Designing a nanobody against a DUF6968 domain-containing protein

The target is a DUF6968 domain-containing protein from Sphingomonadales: MKTPSDVGDIVASRIFDREDGKVSLSFHKPGPYPDPELDADPDDPPWRCFYTIAFPDGETKRSYSVGIDSIQALLLAFAGAMQALQYVGDGTPTRRPPLQWLGEDDLGLSIRHFE

The starting nanobody, numbered sequentially along the chain: QVQLQESGGGLVQAGGSLRLSCAASGGKRRIWAMAWFRQAPGKAREFAAGILLGGDYTDYEDSVKGRFTISRDNAKNTMYLQMNSLKPEDTAVYYCAATTRLLSLGLSKEEKYDYWGKGTQVTVSS

Folding the sequences together gives this model.
């Protein structure tokens, strides 16, 4: 099974503090995400960026974002990861326990120009 | 052209639940985001919930957070809205919307969506 190798190498990571332990977040190298039947230009496919989160209770989460290029995929992955760190499930607004980074509630992942 | 077909609307008592579905078909381009908008009688159409295709990112209007859950089955090209704890104020025509333009995270703007369904009525009685 190639699922772990399909996500790409880790290119960035951060560790956050929670009352019950450490939460780790990793971003993986964005890769091409072609669909020959749907792509407007097969030589310019969209890109996918995986991210993974490990929680102190043993829960892990793996997800991804898709962008028009690798930069957009990465920037959208920051937004997705921020949401996954704060909430349980696929958009259900059940909050996770609060996190800190460097002793602050600001986790340093907000990118406001994404509107 | 992408065509959107809503289903699942109807009449329900306050406190009840409904699940809306929106099936997308006919398109030759990727759908990058989908959303539900709603329009109550005599009011402007407003954003309810949105979802990016290919990830877990979702967004909700404050008045529905904790009660509505948007989801998508990518294999079926179908989006869902699970509506729980319904209130009379949720009474509206619910519209499915989709875009084939890769957009920023601003899922709540009507002008970002190129394709719209005809709507499905949700009526919540007291």
């Amino acid at each position: 099974m190639k699922t772990p190798s399909d996500v790409g190498d880790i290119v960035a990571s951060r560790i956050f503090d929670r009352e019950d332990g450490k939460v780790s977040l990793s971003f993986h190298k964005p890769g091409p995400y072609p669909d020959p039947e749907l792509d407007a230009d097969p030589d310019d496919p969209p890109w996918r960026c995986f991210y993974t989160i490990a929680f102190p209770d043993g829960e892990t989460k793996r997800s991804y974002s898709v962008g028009i290029d690798s930069i957009q995929a990465l920037l959208l992955a920051f937004a997705g990861a921020m949401q996954a760190l704060q909430y349980v499930g696929d958009g259900t607004p059940t909050r996770r326990p609060p996190l800190q980074w460097l002793g602050e509630d600001d986790l340093g992942l907000s990118i406001r120009h994404f509107e | 052209q992408v065509q959107l077909q809503e289903s699942g609307g109807g009449l329900v008592q306050a406190g009840g639940s409904l699940r809306l579905s929106c099936a997308a078909s006919g398109g030759k381009r990727r759908i990058w985001a989908m959303a539900w908008f709603r329009q109550a009688p005599g009011k402007a159409r407003e954003f309810a919930a949105g979802i990016l295709l290919g990830g877990d990112y979702t967004d909700y209007e404050d008045s529905v957070k904790g009660r509505f859950t948007i989801s998508r089955d990518n294999a079926k090209n179908t989006m869902y809205l699970q509506m729980n704890s319904l209130k009379p104020e949720d009474t509206a025509v619910y519209y499915c919307a989709a875009t084939t333009r890769l957009l920023s995270l601003g899922l709540s703007k009507e002008e970002k969506y190129d394709y719209w369904g005809k709507g499905t009525q949700v009526t919540v009685s007291s």

Every structure and binding effect here is computed, so each is a plausible estimate rather than a measurement.

1. We begin with T58->V + S104->K, and predicted binding is essentially unchanged. In the binder's CDR2, position 58 trades a backbone hydrogen bond to the target's Q83 for side-chain contact with that residue. In CDR3, lysine reaches the target's I68, where serine had no steady partner. The new contacts bring no clear gain, so the starting design remains the parent sequence, our best so far.

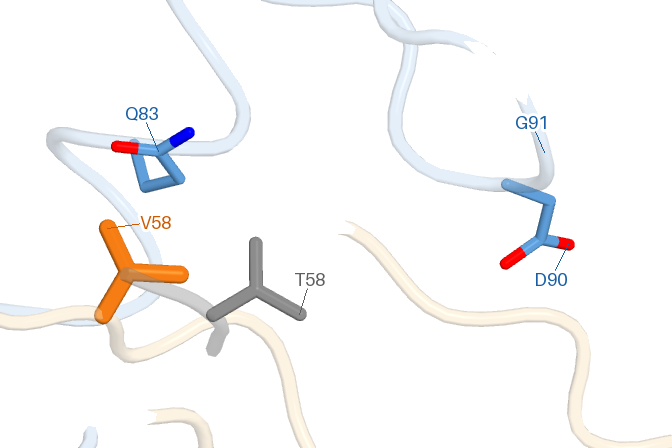
T58->V near target Q83, D90 and G91, with the old side chain in gray, the new one in orange and target residues in blue. In every panel, a dashed line is a polar contact in that particular model; the text goes by what most predictions agree on, which may be fewer bonds.

2. With G55->D + T58->N, predicted affinity falls sharply. In the parent sequence, G55 grazes the target's Y64 and T58 bonds to its Q83, but this candidate cannot be placed reliably. Glycine allows backbone shapes that other residues resist, so CDR2 may need it, although either edit could be responsible. We keep neither.

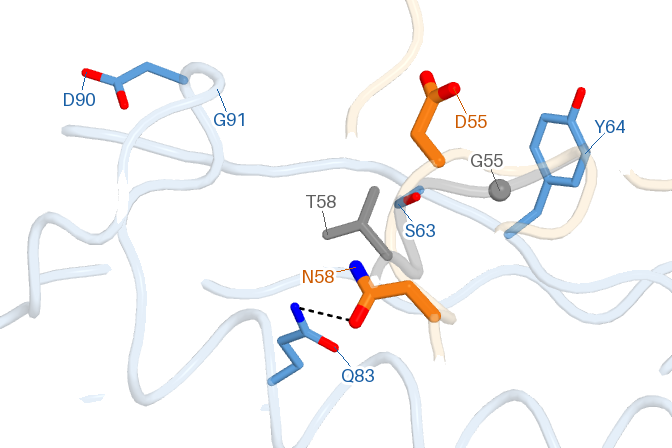
G55->D and T58->N with target S63, Y64, Q83, D90 and G91.

3. Next comes L105->F in CDR3, which leaves computed binding about where it was. Leucine touches the target's helical residues L76 and A79, while phenylalanine touches only L76. The larger hydrophobic side chain seems to fit without adding anything, and the parent sequence stays.

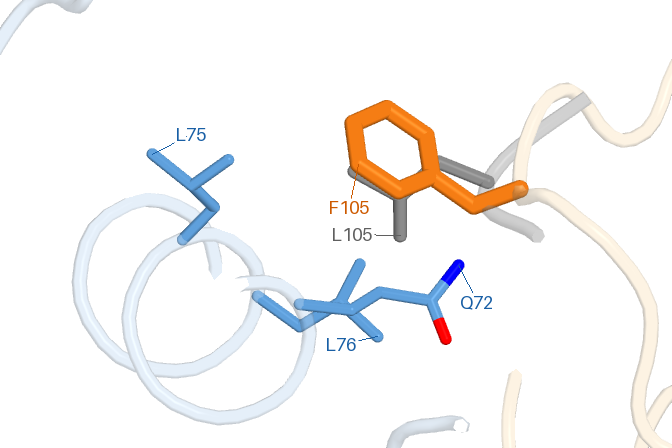
L105->F beside target Q72, L75 and L76, with the old binder laid onto the new pose.

4. For G54->T + L102->M, predicted binding is probably reduced. Threonine rests against the target's V66, which glycine only brushed. Methionine keeps the target's G67 and I68, adds L38 and P46, and leaves Q72. Meanwhile the binder's D56 loses its salt bridge to target K61, and T58 its bond to Q83. Those losses may matter, but the evidence is thin. We drop both edits.

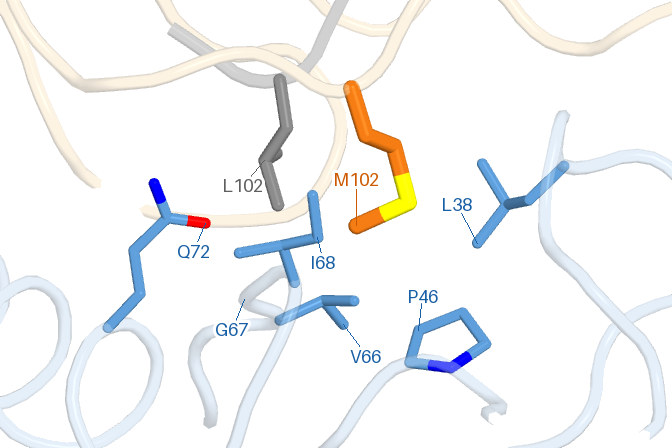
L102->M among target L38, P46, V66, G67, I68 and Q72.

5. The candidate G54->M + L103->F is predicted to bind more tightly. M54 lies against the target's L38 and V66 and forms a backbone-to-backbone hydrogen bond with V66, on a strand. Position 103 goes from grazing the target's Q72 to a backbone hydrogen bond with it. The same D56 and T58 bonds disappear as in the previous candidate, so their loss alone cannot explain that result. We cannot divide the credit, and both edits enter the parent sequence.

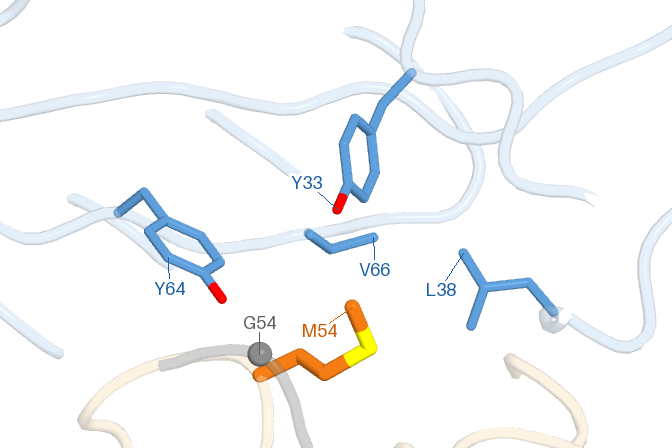
G54->M with target Y33, L38, Y64 and V66.

6. Now take W32->F + M54->F + G55->N + R101->H: computed binding goes down steeply. No dependable pose emerges. In the parent sequence, W32 of CDR1 and M54 both touch and hydrogen-bond to the target's V66, G55 skims its strand, and R101 lies against its D39. Phenylalanine lacks tryptophan's ring NH donor, and G55 is again replaced, but we cannot single out a cause. The candidate is discarded.

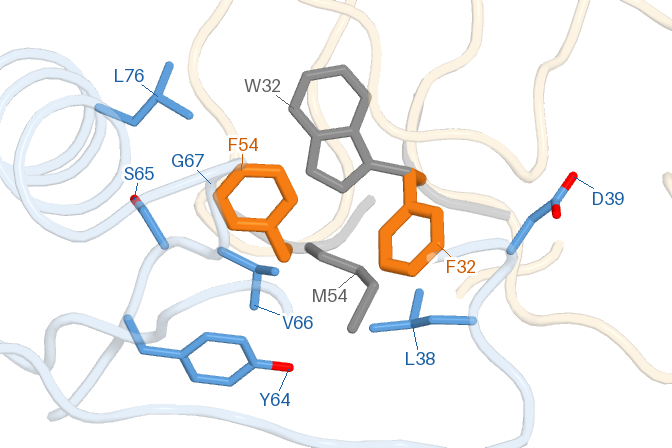
W32->F and M54->F near target L38, D39, Y64 to G67 and L76, with the variant laid onto the earlier design's pose.

7. After D56->S + Y57->H, predicted binding is greatly reduced, and the binder's placement is uncertain. D56 had hydrogen-bonded to the target's Y51 and S63, while Y57 covered its L76 and A79. Serine is shorter and uncharged, so it may fail to hold that polar site, though histidine could also contribute. The parent sequence stands.

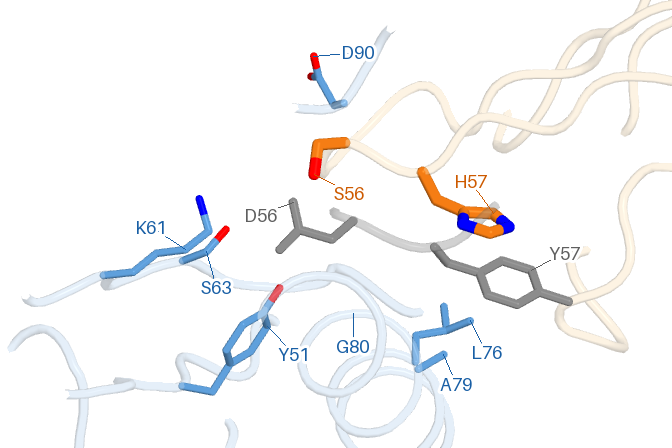
D56->S and Y57->H with target Y51, K61, S63, L76, A79, G80 and D90.

8. In CDR1, R29->Y + R30->G gives a candidate predicted to bind far more weakly. The arginines had formed salt bridges with an acidic target loop, R29 with D39 and R30 with D35 and E37. Now tyrosine leans on the target's A40, glycine hardly reaches D39, and the pose moves. Removing positive charge opposite this loop is a likely cause, and we keep the arginines.

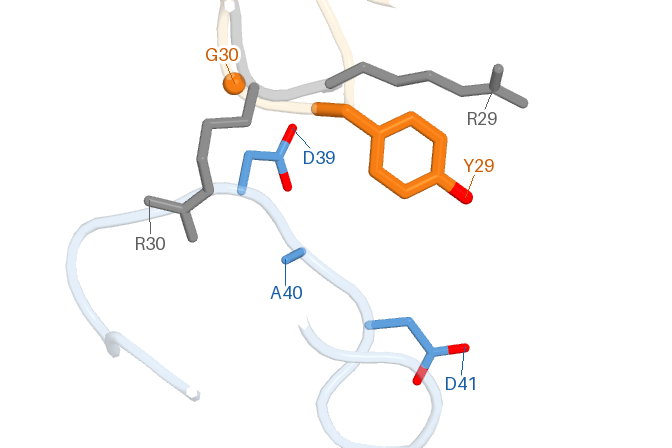
R29->Y and R30->G near target D39, A40 and D41, with the old binder laid onto the new pose.

9. Predicted affinity holds roughly steady with F103->Y + L105->F. Position 103 keeps its backbone bond to the target's Q72, which need not depend on the side chain, and position 105 still touches L76. The binder's D56 also comes near the like-charged target D90, with no evident net cost. Neither edit is carried forward.

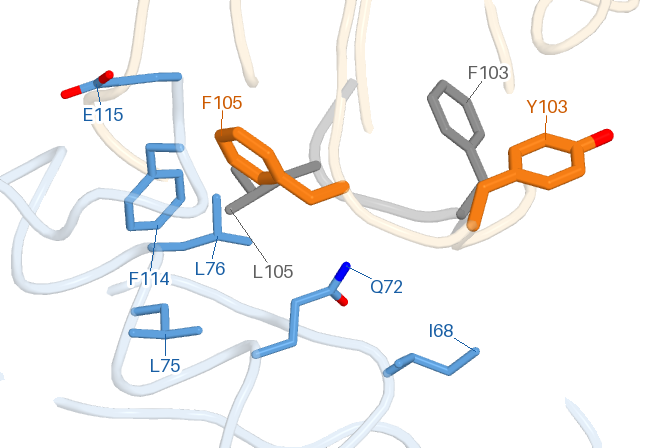
F103->Y and L105->F with target I68, Q72, L75, L76, F114 and E115.

10. The single edit L102->Y makes predicted affinity fall. Leucine nestles among the target's P46, V66, G67 and I68. Tyrosine keeps the first two and gains L38, but abandons G67 and I68, while the binder's Y57 loses target L76. This hollow apparently suits a compact aliphatic side chain better than a large ring, so leucine stays.

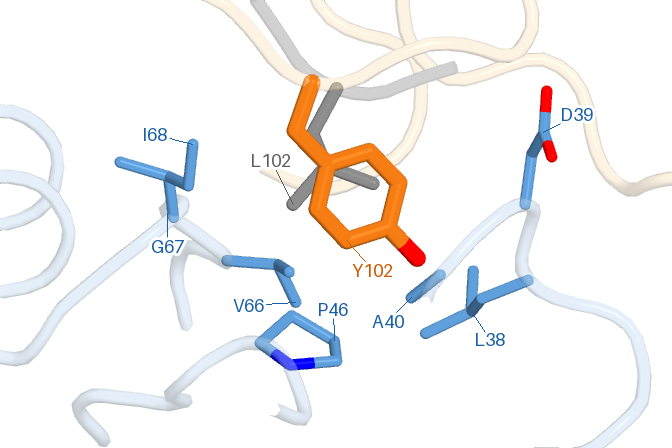
L102->Y among target L38, D39, A40, P46, V66, G67 and I68.

11. With R30->Y + T100->R, computed binding goes down a long way, and no trustworthy complex is found. Tyrosine cannot reproduce R30's salt bridges to the target's D35 and E37, and T100 in CDR3 had a backbone bond to its D39. A new arginine at 100 does not rescue the design, perhaps because the charge must sit in the right place. We reject the pair.

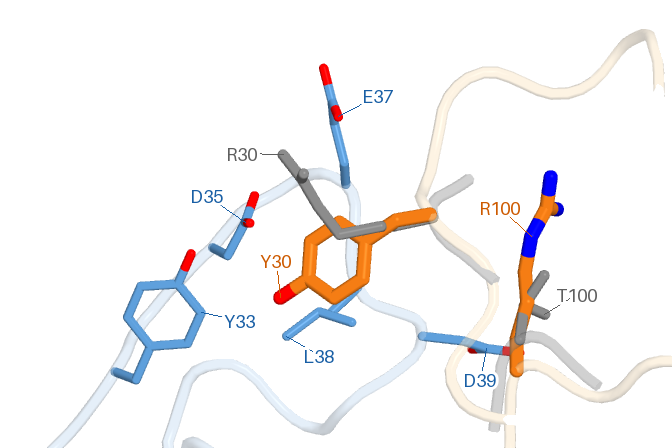
R30->Y and T100->R near target Y33, D35, E37, L38 and D39, with the variant laid onto the earlier design's pose.

12. For W32->G + L105->M, predicted binding is reduced. Methionine touches the target's L76 just as leucine did. Glycine, however, gives up tryptophan's packing and hydrogen bond at target V66, and M54's backbone bond there goes too. Although D56 regains target K61, losing tryptophan looks like the costlier change. The parent sequence is retained.

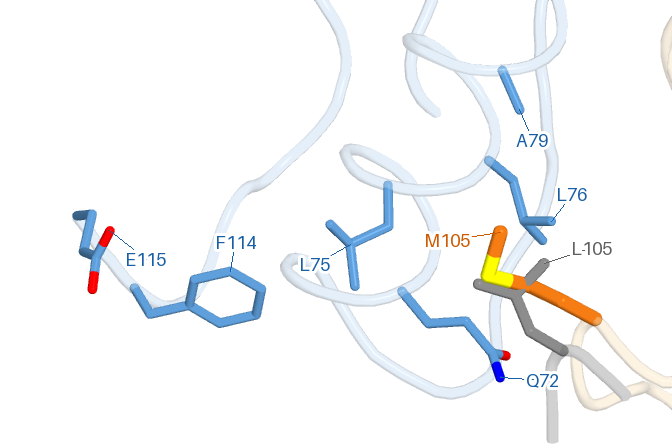
L105->M beside target Q72, L75, L76, A79, F114 and E115.

13. We turn to D56->E + Y57->N + L102->I + F103->L, and predicted affinity rises. The longer E56 forms a salt bridge with the target's K61 and keeps S63, though it loses Y51. N57 still touches the target's L76 and now hydrogen-bonds to its backbone. I102 and L103 preserve their predecessors' contacts. The new polar bonds may explain the gain, but no edit is isolated, and all four join the parent sequence.

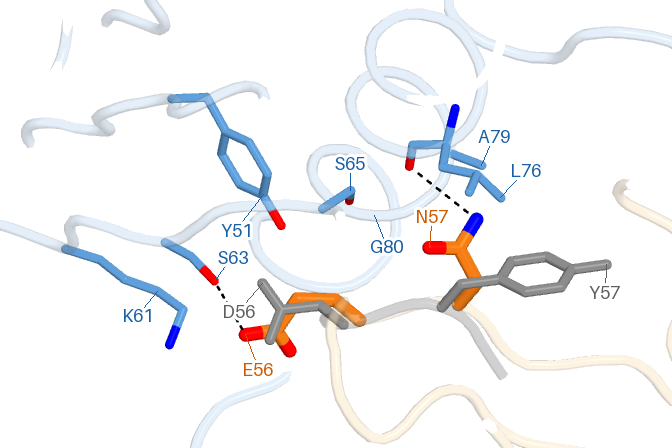
D56->E and Y57->N with target Y51, K61, S63, S65, L76, A79 and G80.

14. Under M54->G + L105->P, predicted binding is improved. Glycine surrenders methionine's hold on the target's L38 and V66, but the binder's W32 and L53 now settle against V66. Proline keeps target L76 while losing Q72 and L75. The direct contacts shrink, so they do not explain the gain, though proline may stiffen CDR3. Both edits are adopted, which shows that methionine at 54 is dispensable in this setting.

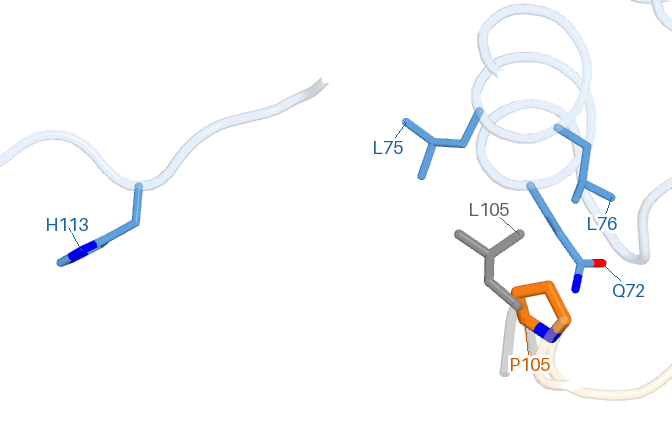
L105->P beside target Q72, L75, L76 and H113.

15. With E56->D alone, computed binding goes up. Aspartate retains the salt bridge to the target's K61 and the contact with G80, loses A84, and adds hydrogen bonds to Y51 and S63. The binder's R30 also rearranges toward target Y33. The shorter acid appears to fit this polar cluster better, so the earlier gain may have owed little to glutamate. D56 goes into the parent sequence.

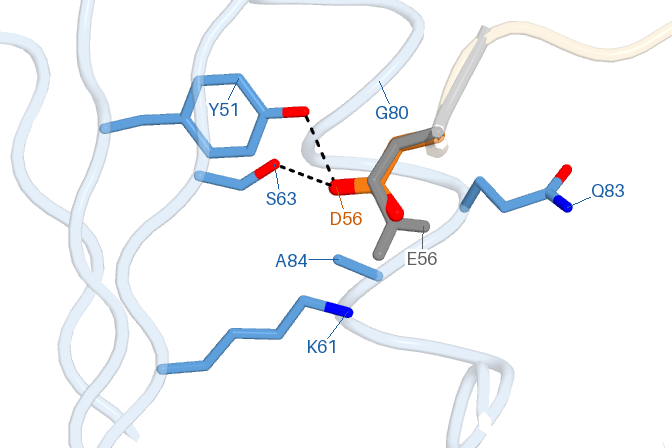
E56->D with target Y51, K61, S63, G80, Q83 and A84.

16. The candidate L53->F + N57->L + S104->T + P105->V is predicted to bind much more weakly. F53 loses leucine's contact with the target's Y64 and V66. L57 touches target A79 but cannot make asparagine's hydrogen bonds to S65 and the L76 backbone. T104 has no steady partner, V105 still meets L76, and the pose shifts. The CDR2 losses are the likeliest explanation, and we keep none of these edits.

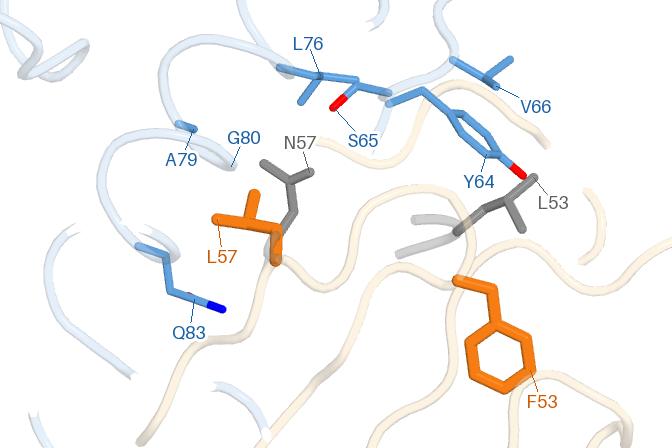
L53->F and N57->L with target Y64, S65, V66, L76, A79, G80 and Q83.

The best design is candidate 15, with a confidently modelled interface and predicted binding far above the start: QVQLQESGGGLVQAGGSLRLSCAASGGKRRIWAMAWFRQAPGKAREFAAGILLGGDNTDYEDSVKGRFTISRDNAKNTMYLQMNSLKPEDTAVYYCAATTRILSPGLSKEEKYDYWGKGTQVTVSS

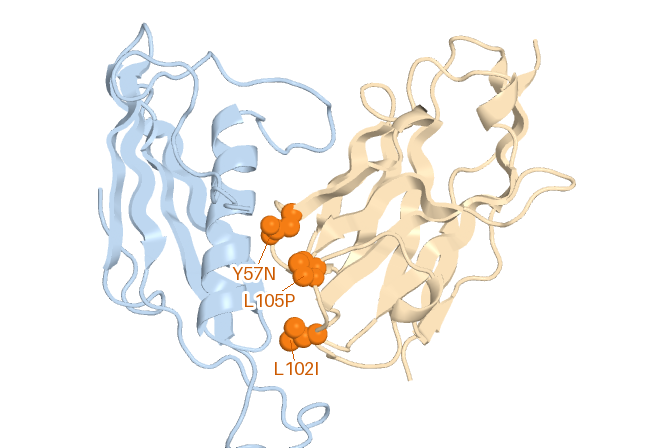
The final complex, with the target in pale blue, the binder in pale orange and side chains that differ from the start as orange spheres.

After the reversions, only Y57->N + L102->I + L105->P separates this design from the start.

So what does this target want? The predictions favor arginines at binder positions 29 and 30, facing the target's acidic loop from D35 to D39. They favor tryptophan at 32 and leucine at 53 against the strand carrying V66. In CDR2, they prefer aspartate at 56 for the target's Y51, K61 and S63, and asparagine at 57 to link its S65 and L76. In CDR3, they favor a compact aliphatic residue at 102 among the target's P46, G67 and I68. Position 103 binds target Q72 through a backbone bond and accepts several side chains, while 105 needs only modest nonpolar contact with L76, which proline supplies.

The predictions argue against a large ring at 102. They also discourage replacing R30, W32 or G55, or removing the acid at 56, although those warnings rest on candidates with several edits at once.